# Side-chain replacements in a minibinder for pectate lyase

The target is pectate lyase from Actinomadura, or possibly one domain of it.

Target sequence: MKLRRSLTGTALAALALAAPQTTLPRALAKGVVPCHGGTGDARALAKAFRAGGEIHLAKECVYTVKAPAAARAALPRVTRDTGVDGAGSAIQWSGPRALLDIAPDANVTFTDVRLENTSGGAQIAVGKGGHLIIGGGSHFFGLNA

Starting binder sequence: RRRFRLRLVDGVLIVRNISADDSPDDDGAPGDELYLVYDEATDTYTITLSDGTTTEEAVVDLSDPDAEVDLSIPD

Co-folded model of the target and the binder:
Amino acid sequence: MKLRRSLTGTALAALALAAPQTTLPRALAKGVVPCHGGTGDARALAKAFRAGGEIHLAKECVYTVKAPAAARAALPRVTRDTGVDGAGSAIQWSGPRALLDIAPDANVTFTDVRLENTSGGAQIAVGKGGHLIIGGGSHFFGLNA
Amino acid sequence: RRRFRLRLVDGVLIVRNISADDSPDDDGAPGDELYLVYDEATDTYTITLSDGTTTEEAVVDLSDPDAEVDLSIPD
């Protein structure tokens, strides 16, 4: 049992690493990953993760990602700082592999997005020095055996 | 009952949701906020998990190659 309890006042908080709130709303108006009738363009999403930077999902959308058999994660390895504004939409994957592999010193933020493994456990790999924030209305879950 | 396991494997921190399969949080409950922040001075990760009301925190020491912690928000 390795549970530790802390008060909310520890706001060293990766909050300080989060982009200013005004950046996220403005970014929603630019470069949205395409969605066609609720079905997200998973290849475009993968391309966006390879490029890094700000990624904006369409509303009311599900992006179901797949990776080549040899890939360690469902999405491309993140080597550049990347922020995702999900606009309440979902990224889904399946199987035993991680959603994402964050390279050393790379930073990833997920905001307002559901991260769902539809048939396996939900996990993300983080290289040394990398940062991960799952916040702002996001969910990260899967099926645990 | 949201529960996460953080485990160091070959220098890589694996973050896994180990919650029970029937988690009720899909029905509009506040989303989890999970923060993993590296501190170079201490060679540690601080992990913060918040449900919007309660915050729990744990530290993973990267000098222990087998470090593992579980983190959850009670009740």

All structures and effects on binding here were computed, not measured, and reflect how a structure prediction model judged each interface.

## 1. Position 45

The first mutant had tryptophan in place of the binder's Tyr45, which hydrogen-bonded to the backbone of target Gly127, Gly129 and Gly130 and lay against Gly130. It ranked higher and became the working design. Trp45 kept the bond to Gly130 and rested on target Gly127 and Lys128. Glycines leave the backbone exposed, which probably suited a broad, flat ring.

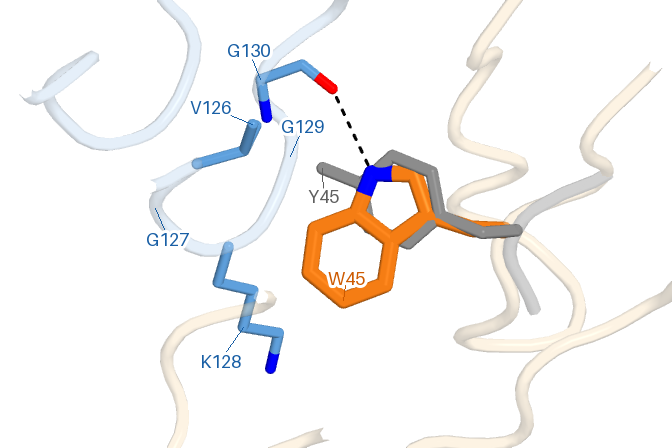
Tryptophan in place of Tyr45 beside target Val126 to Gly130, with the old side chain gray, the new one orange and the target blue. These views use one predicted model apiece and draw its polar contacts as dashes; the text follows the consensus of the predictions, so the two can differ.

## 2. Positions 2, 25 and 27

The binder received isoleucine in place of Arg2, arginine in place of Asp25 and asparagine in place of Asp27. Arg2 and Asp27 had grazed target His139, while Asp25 had no lasting contact. The calculation favored this mutant, and all three replacements entered the working design.

Only Asn27 reached the target, brushing Phe141. Binder Gly28 gained a backbone hydrogen bond to target His139, and binder Pro24 left Phe141. Removing negative charge may have reshaped this acidic loop, but no single replacement could be credited.

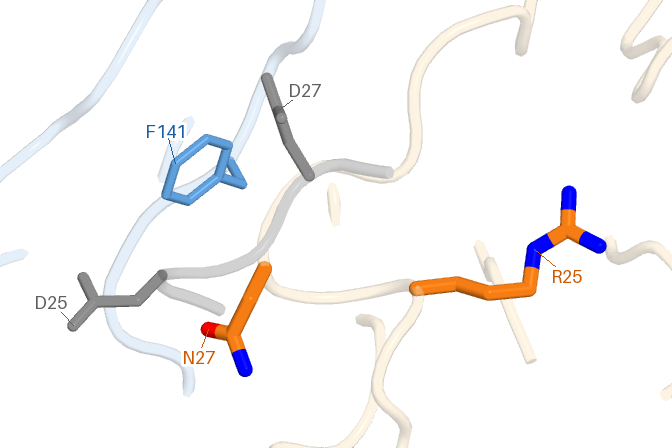
Asparagine in place of Asp27 and arginine in place of Asp25, with target Phe141.

## 3. Positions 14, 29 and 36

Lysine went in place of Ile14, arginine in place of Ala29 and phenylalanine in place of Leu36. On the target, Ile14 had covered Gln123 and Ala125, Ala29 had skimmed His139, and Leu36 had touched Val126 and paired backbones with Leu132, also packing against it. The mutant ranked far lower, and no reliable complex emerged. Added charge or bulk on the contacting strands could have been responsible.

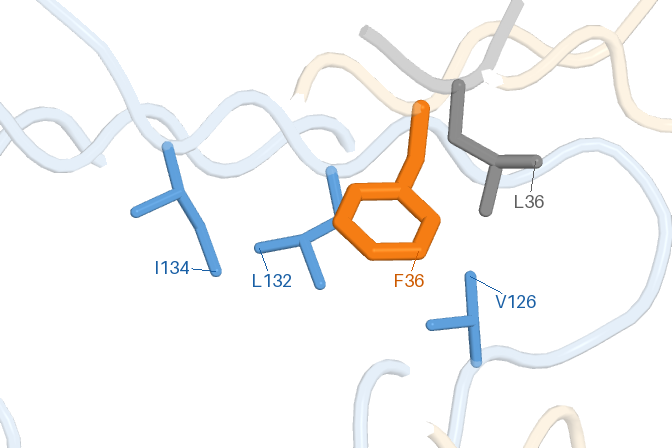
Phenylalanine in place of Leu36, with target Val126, Leu132 and Ile134.

## 4. Position 30

Serine was tried in place of Pro30, a loop residue resting on target His139. The replacement was predicted to be tolerated but was not kept. Ser30 made no persistent contact, while binder Asp21 reached target Asn144. The proline contact seemed dispensable.

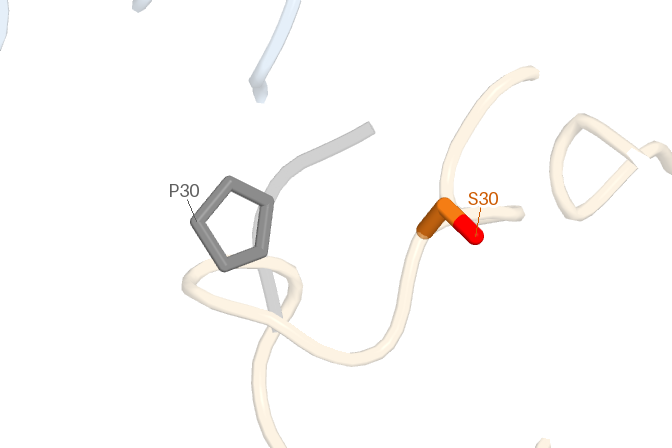
Serine in place of Pro30, with no target residue near enough to draw.

## 5. Positions 12, 16 and 37

This mutant carried serine in place of Val12, phenylalanine in place of Arg16 and leucine in place of Val37, strand residues that touched target Ala125, Gln123 and His131, respectively. It was inferior by the score. Phe16 and Leu37 kept their partners, but Ser12 left Ala125 and only grazed target Val126 and Gly127. Losing a branched, strand-forming side chain there may have contributed.

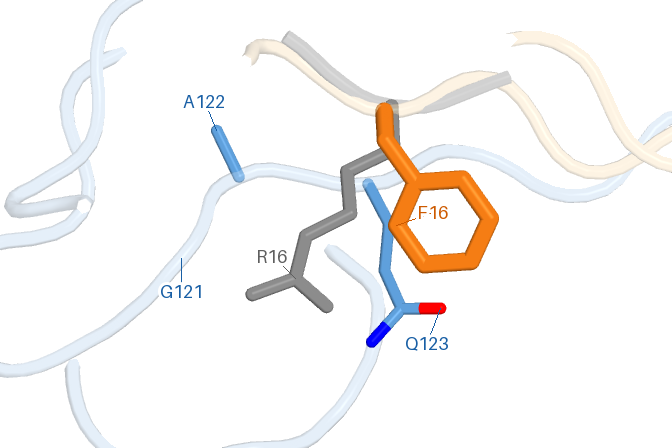
Phenylalanine in place of Arg16, with target Gly121, Ala122 and Gln123.

## 6. Position 16

Glutamine was put in place of Arg16, which leaned on target Gln123. The ranking hardly moved, and arginine stayed. Gln16 preserved the contact, suggesting that it needed no positive charge.

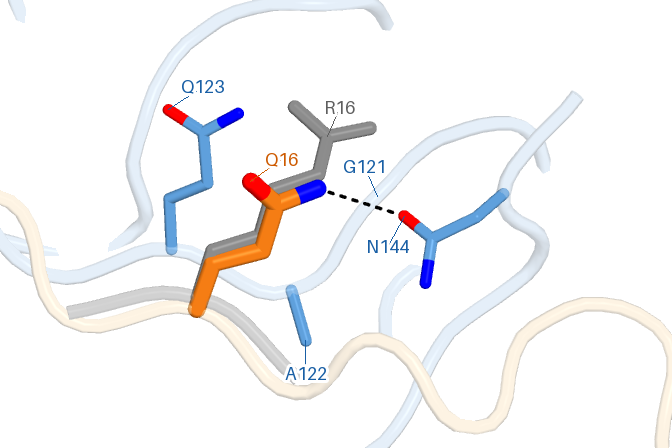
Glutamine in place of Arg16, near target Gln123 and Asn144.

## 7. Positions 13, 32 and 35

The replacements were lysine in place of Leu13, alanine in place of Asp32 and histidine in place of Tyr35. Leu13 had paired backbones with target Val126, Asp32 had brushed target Ile134, Gly135 and Ser138, and Tyr35 had lain on target Ile133. The calculation strongly disfavored the set and could not place the binder confidently. Making two strand residues more polar was a plausible cause.

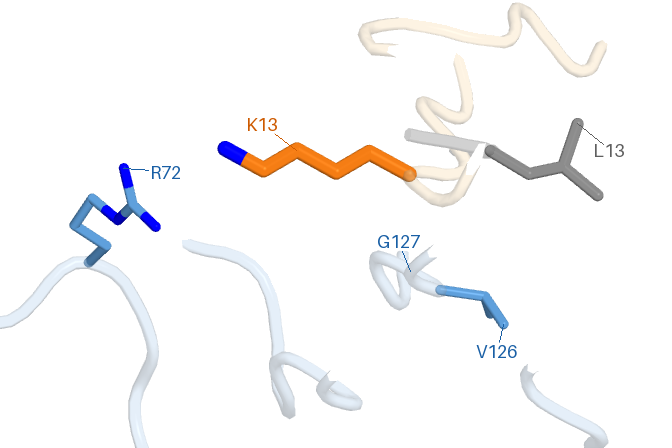
Lysine in place of Leu13, overlaid on the earlier pose with target Arg72, Val126 and Gly127.

## 8. Position 38

Lysine stood in place of Tyr38, which lay against target Lys128 and Gly129 and formed a backbone hydrogen bond with target His131. This was predicted to be severely damaging, leaving no dependable binding arrangement. The ring probably helped cover the target's turn, and lysine would also have brought like charge near Lys128.

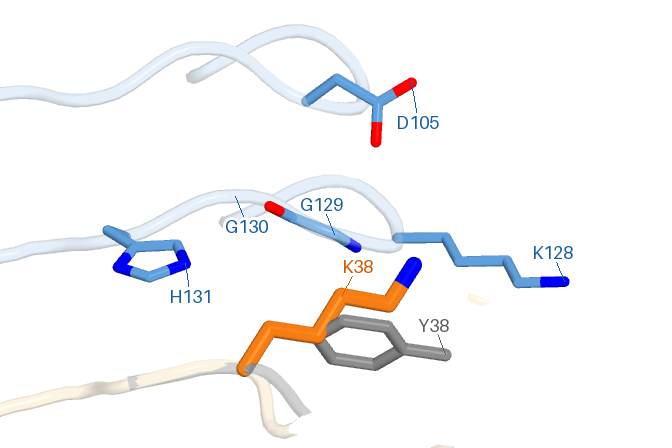
Lysine in place of Tyr38, overlaid on the earlier pose with target Asp105 and Lys128 to His131.

## 9. Position 29

With proline in place of Ala29, which only skimmed target His139, the mutant ranked about level and was not adopted. Pro29 lay against His139 and made a backbone hydrogen bond to it, while binder Gly28 lost its own. One contact apparently offset the other.

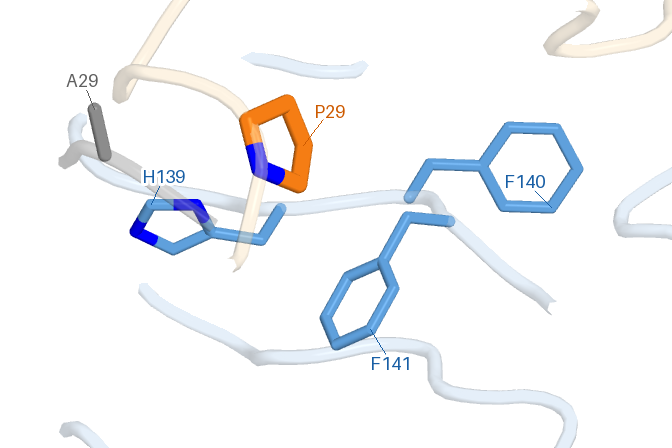
Proline in place of Ala29, with target His139, Phe140 and Phe141.

## 10. Position 36

Glutamine was introduced in place of Leu36, the neighbor of target Val126 and Leu132. The mutant ranked much lower. Gln36 touched target His131 and Leu132 but lost Val126 and the backbone pairing, and binder Val37 slipped off His131. A polar amide probably fitted poorly among these hydrocarbon side chains.

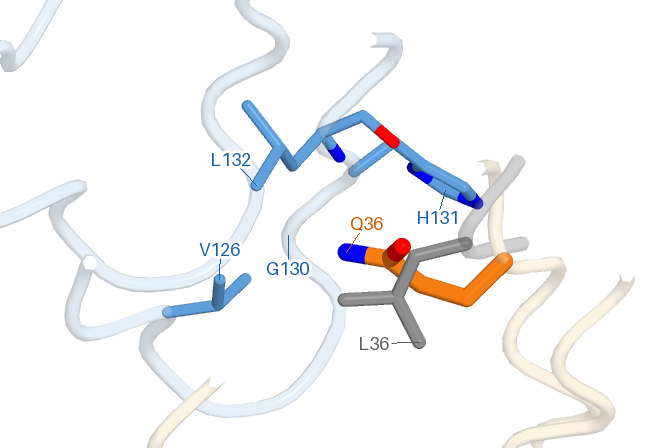
Glutamine in place of Leu36, with target Val126, His131 and Leu132.

## 11. Positions 12, 28 and 33

The binder took threonine in place of Val12, serine in place of Gly28 and valine in place of Glu33. Val12 had touched target Ala125, Gly28 had bonded to target His139, and Glu33 had lain on target Gly135 while bonding to the Gly136 backbone. By the score the mutant was comparable, so the working design stood.

Thr12, branched like valine, kept Ala125 and added target Val126. Ser28 lost contact, and Val33 retained only Gly135. Neither lost hydrogen bond appeared essential.

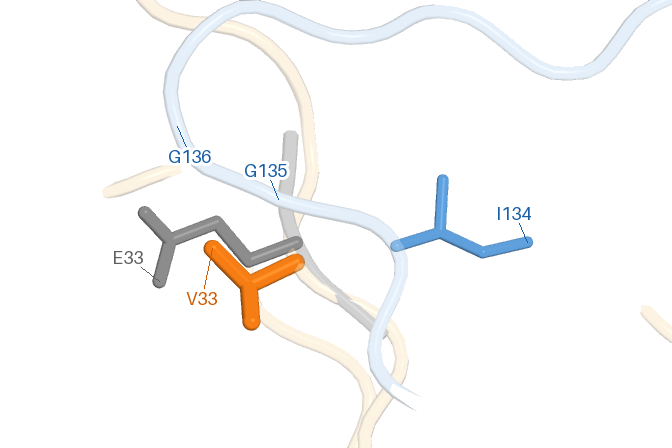
Valine in place of Glu33, with target Ile134, Gly135 and Gly136.

## 12. Position 34

Aspartate went in place of Leu34, whose backbone paired with target Ile134. The calculation disfavored it heavily. The pairing survived, although binder Gly28 lost its bond to target His139. Aspartate is a poor strand former, and its charge was probably costly beside a hydrophobic residue.

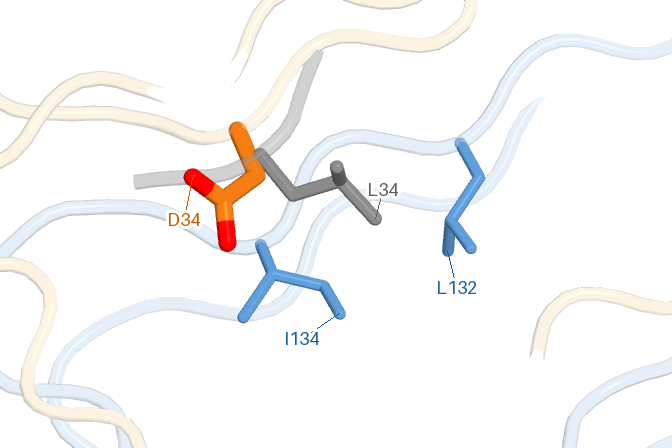
Aspartate in place of Leu34, with target Leu132 and Ile134.

## 13. Positions 27, 33 and 37

This mutant combined glycine in place of Asn27, glutamine in place of Glu33 and alanine in place of Val37. The originals had grazed target Phe141, contacted target Gly135 and Gly136, and rested on target His131, respectively. It was far inferior by the score, with no trustworthy placement. Since position 33 had accepted valine, shrinking Val37 or loosening the loop seemed likelier causes.

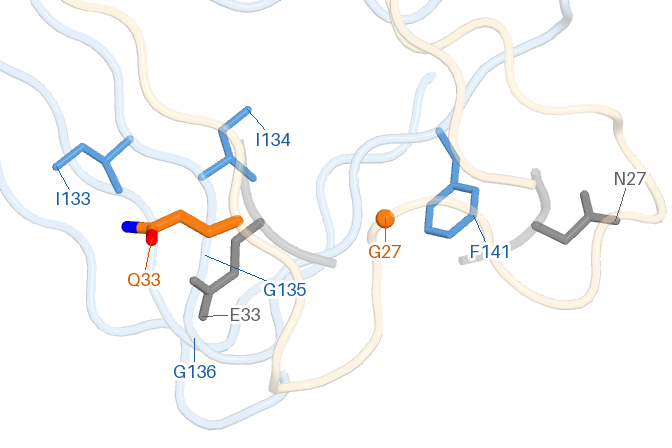
Glutamine in place of Glu33 and glycine in place of Asn27, with target Ile133 to Gly136 and Phe141.

## 14. Positions 15, 30 and 38

Serine appeared in place of Val15, arginine in place of Pro30 and asparagine in place of Tyr38. Val15 had paired backbones with target Ile124, Pro30 had touched target His139, and Tyr38 had contacted target Lys128, Gly129 and His131. The ranking fell steeply, and the binder's position was uncertain. Losing the ring fitted the Lys38 result, though the other replacements may have contributed.

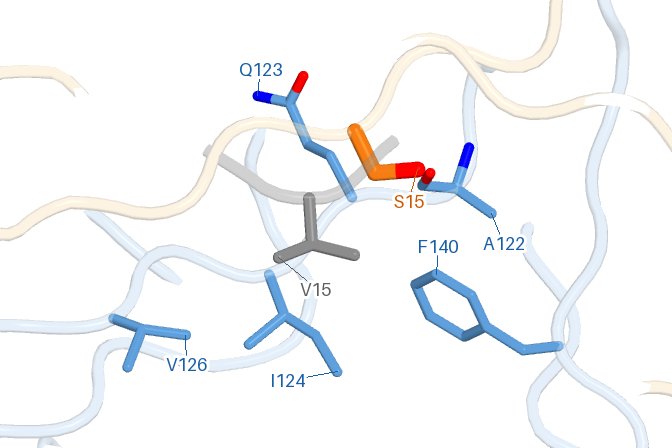
Serine in place of Val15, overlaid on the earlier pose with target Ala122 to Ile124, Val126 and Phe140.

## 15. Positions 19, 27 and 35

The binder received aspartate in place of Ser19, aspartate in place of Asn27 and glutamine in place of Tyr35. Ser19 had made a backbone hydrogen bond with target Asn144, Asn27 had brushed target Phe141, and Tyr35 had covered target Ile133. The combination was predicted to be damaging.

Asp19 lost the bond, Asp27 lost contact, and Gln35 still touched Ile133. Binder Gly28 and Leu36 also let go of target His139 and Val126. Extra negative charge or the missing ring could have explained the decline.

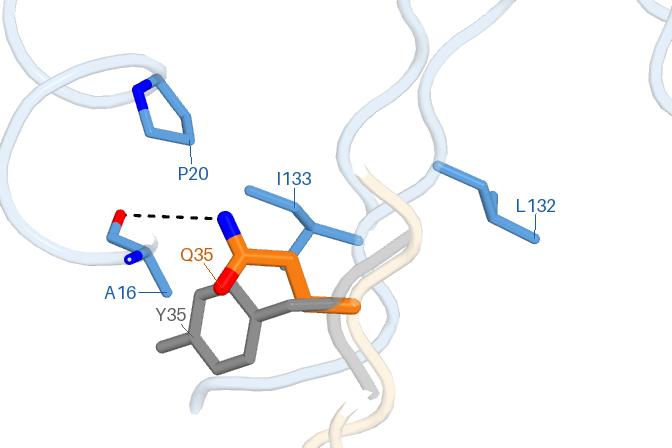
Glutamine in place of Tyr35, with target Ala16, Pro20, Leu132 and Ile133.

## 16. Position 36

Phenylalanine alone was put in place of Leu36, beside target Val126 and Leu132. The mutant ranked far lower, so this replacement could by itself have accounted for much of mutant 3's decline. Phe36 kept Leu132 but lost Val126, while binder Trp45 and Leu62 lost their contacts with target Gly130 and Lys128, respectively. The ring was probably too bulky.

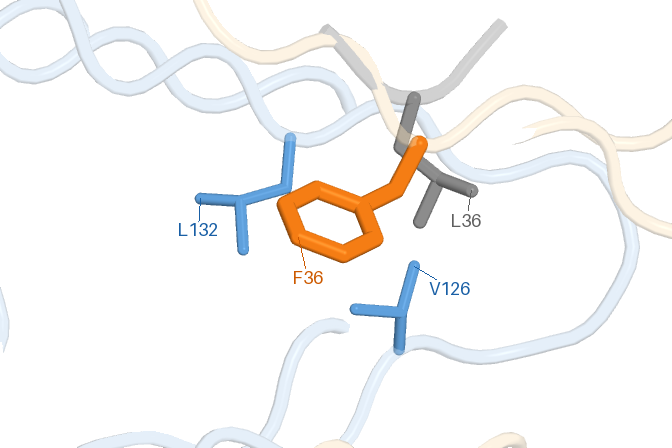
Phenylalanine in place of Leu36, with target Val126 and Leu132.

## 17. Position 36

Valine was then tried in place of Leu36, at the same site by target Val126 and Leu132. It was predicted to be advantageous and joined the working design. Val36 kept both its packing and its backbone pairing with Leu132 but gave up Val126. Binder Trp45 reached Val126, and binder Val15 reached Leu132. A compact, nonpolar strand former probably let its neighbors settle closer.

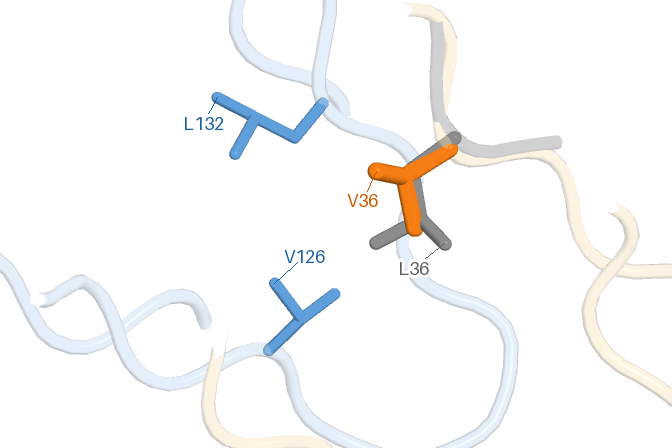
Valine in place of Leu36, with target Val126 and Leu132.

## 18. Positions 4, 33 and 36

This mutant had isoleucine in place of Phe4, aspartate in place of Glu33 and phenylalanine in place of Val36. The originals contacted target Phe140, Gly135 and Gly136, and Leu132, respectively. The calculation strongly disfavored it. Ile4 lost Phe140, while Asp33 and Phe36 kept their partners. Binder Val15, Leu34 and Leu62 all lost packing, consistent with crowding by Phe36, though this was not isolated here.

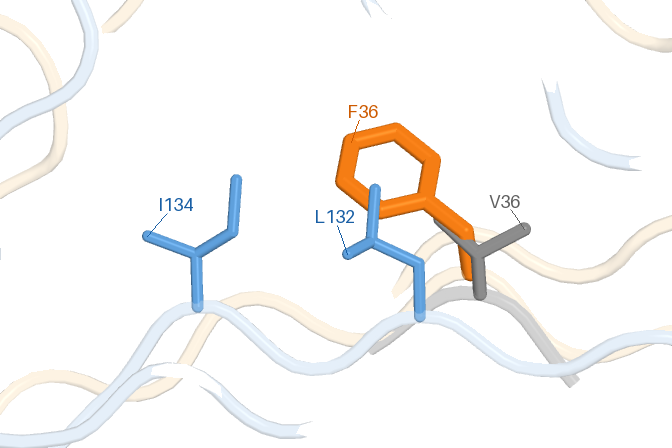
Phenylalanine in place of Val36, with target Leu132 and Ile134.

## 19. Positions 4, 11 and 21

Leucine went in place of Phe4, serine in place of Gly11 and glutamate in place of Asp21. Phe4 had rested on target Phe140, Gly11 had grazed target Lys128, and Asp21 had skimmed target Gly142 and Asn144. The mutant ranked lower. Ser11 paired backbones with Lys128 and Glu21 touched target Ala145, but Leu4 missed Phe140, and binder Val15 and Leu62 lost their packing. Those losses perhaps outweighed the gains.

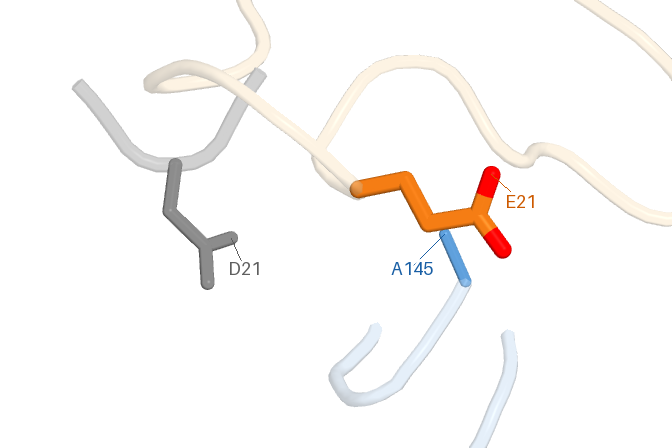
Glutamate in place of Asp21, with target Ala145.

## The resulting design

The best design was mutant 17, carrying Ile2, Arg25, Asn27, Val36 and Trp45. It ranked far higher than the start, with a confidently predicted interface.

Final binder sequence: RIRFRLRLVDGVLIVRNISADDSPRDNGAPGDELYVVYDEATDTWTITLSDGTTTEEAVVDLSDPDAEVDLSIPD

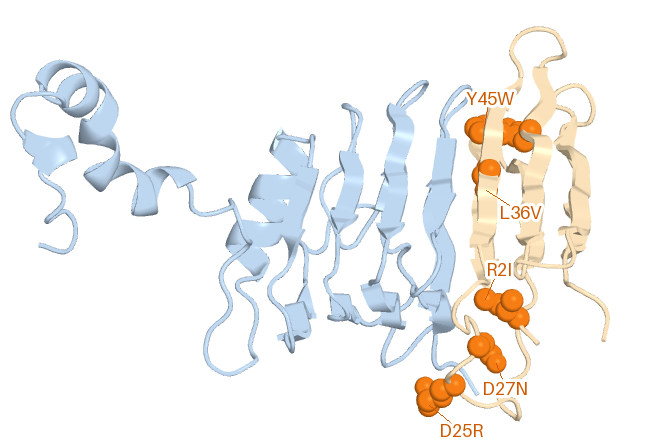
The final complex, with the target pale blue, the binder pale orange and the side chains that differ from the start as orange spheres.

## What the predictions favored

The predictions favored two binder strands pairing with the target's backbone: residues 13, 15 and 17 with target Val126, Ile124 and Ala122, and residues 34 and 36 with target Ile134 and Leu132. Position 34 preferred leucine to aspartate, and position 36 preferred compact valine to leucine, with phenylalanine and glutamine far behind.

At the target's turn from Gly127 to Gly130, the calculation favored aromatic rings, namely binder Tyr38 and Trp45. Binder Phe4 on target Phe140, Tyr35 on target Ile133, and the nonpolar residues at 12 to 15 and 37 also seemed worth keeping, although they were changed only in combinations. Binder positions 16, 29 and 30 tolerated the single replacements tried. The clearest things to avoid were charge at 34, bulk or polarity at 36, and lysine in place of the ring at 38.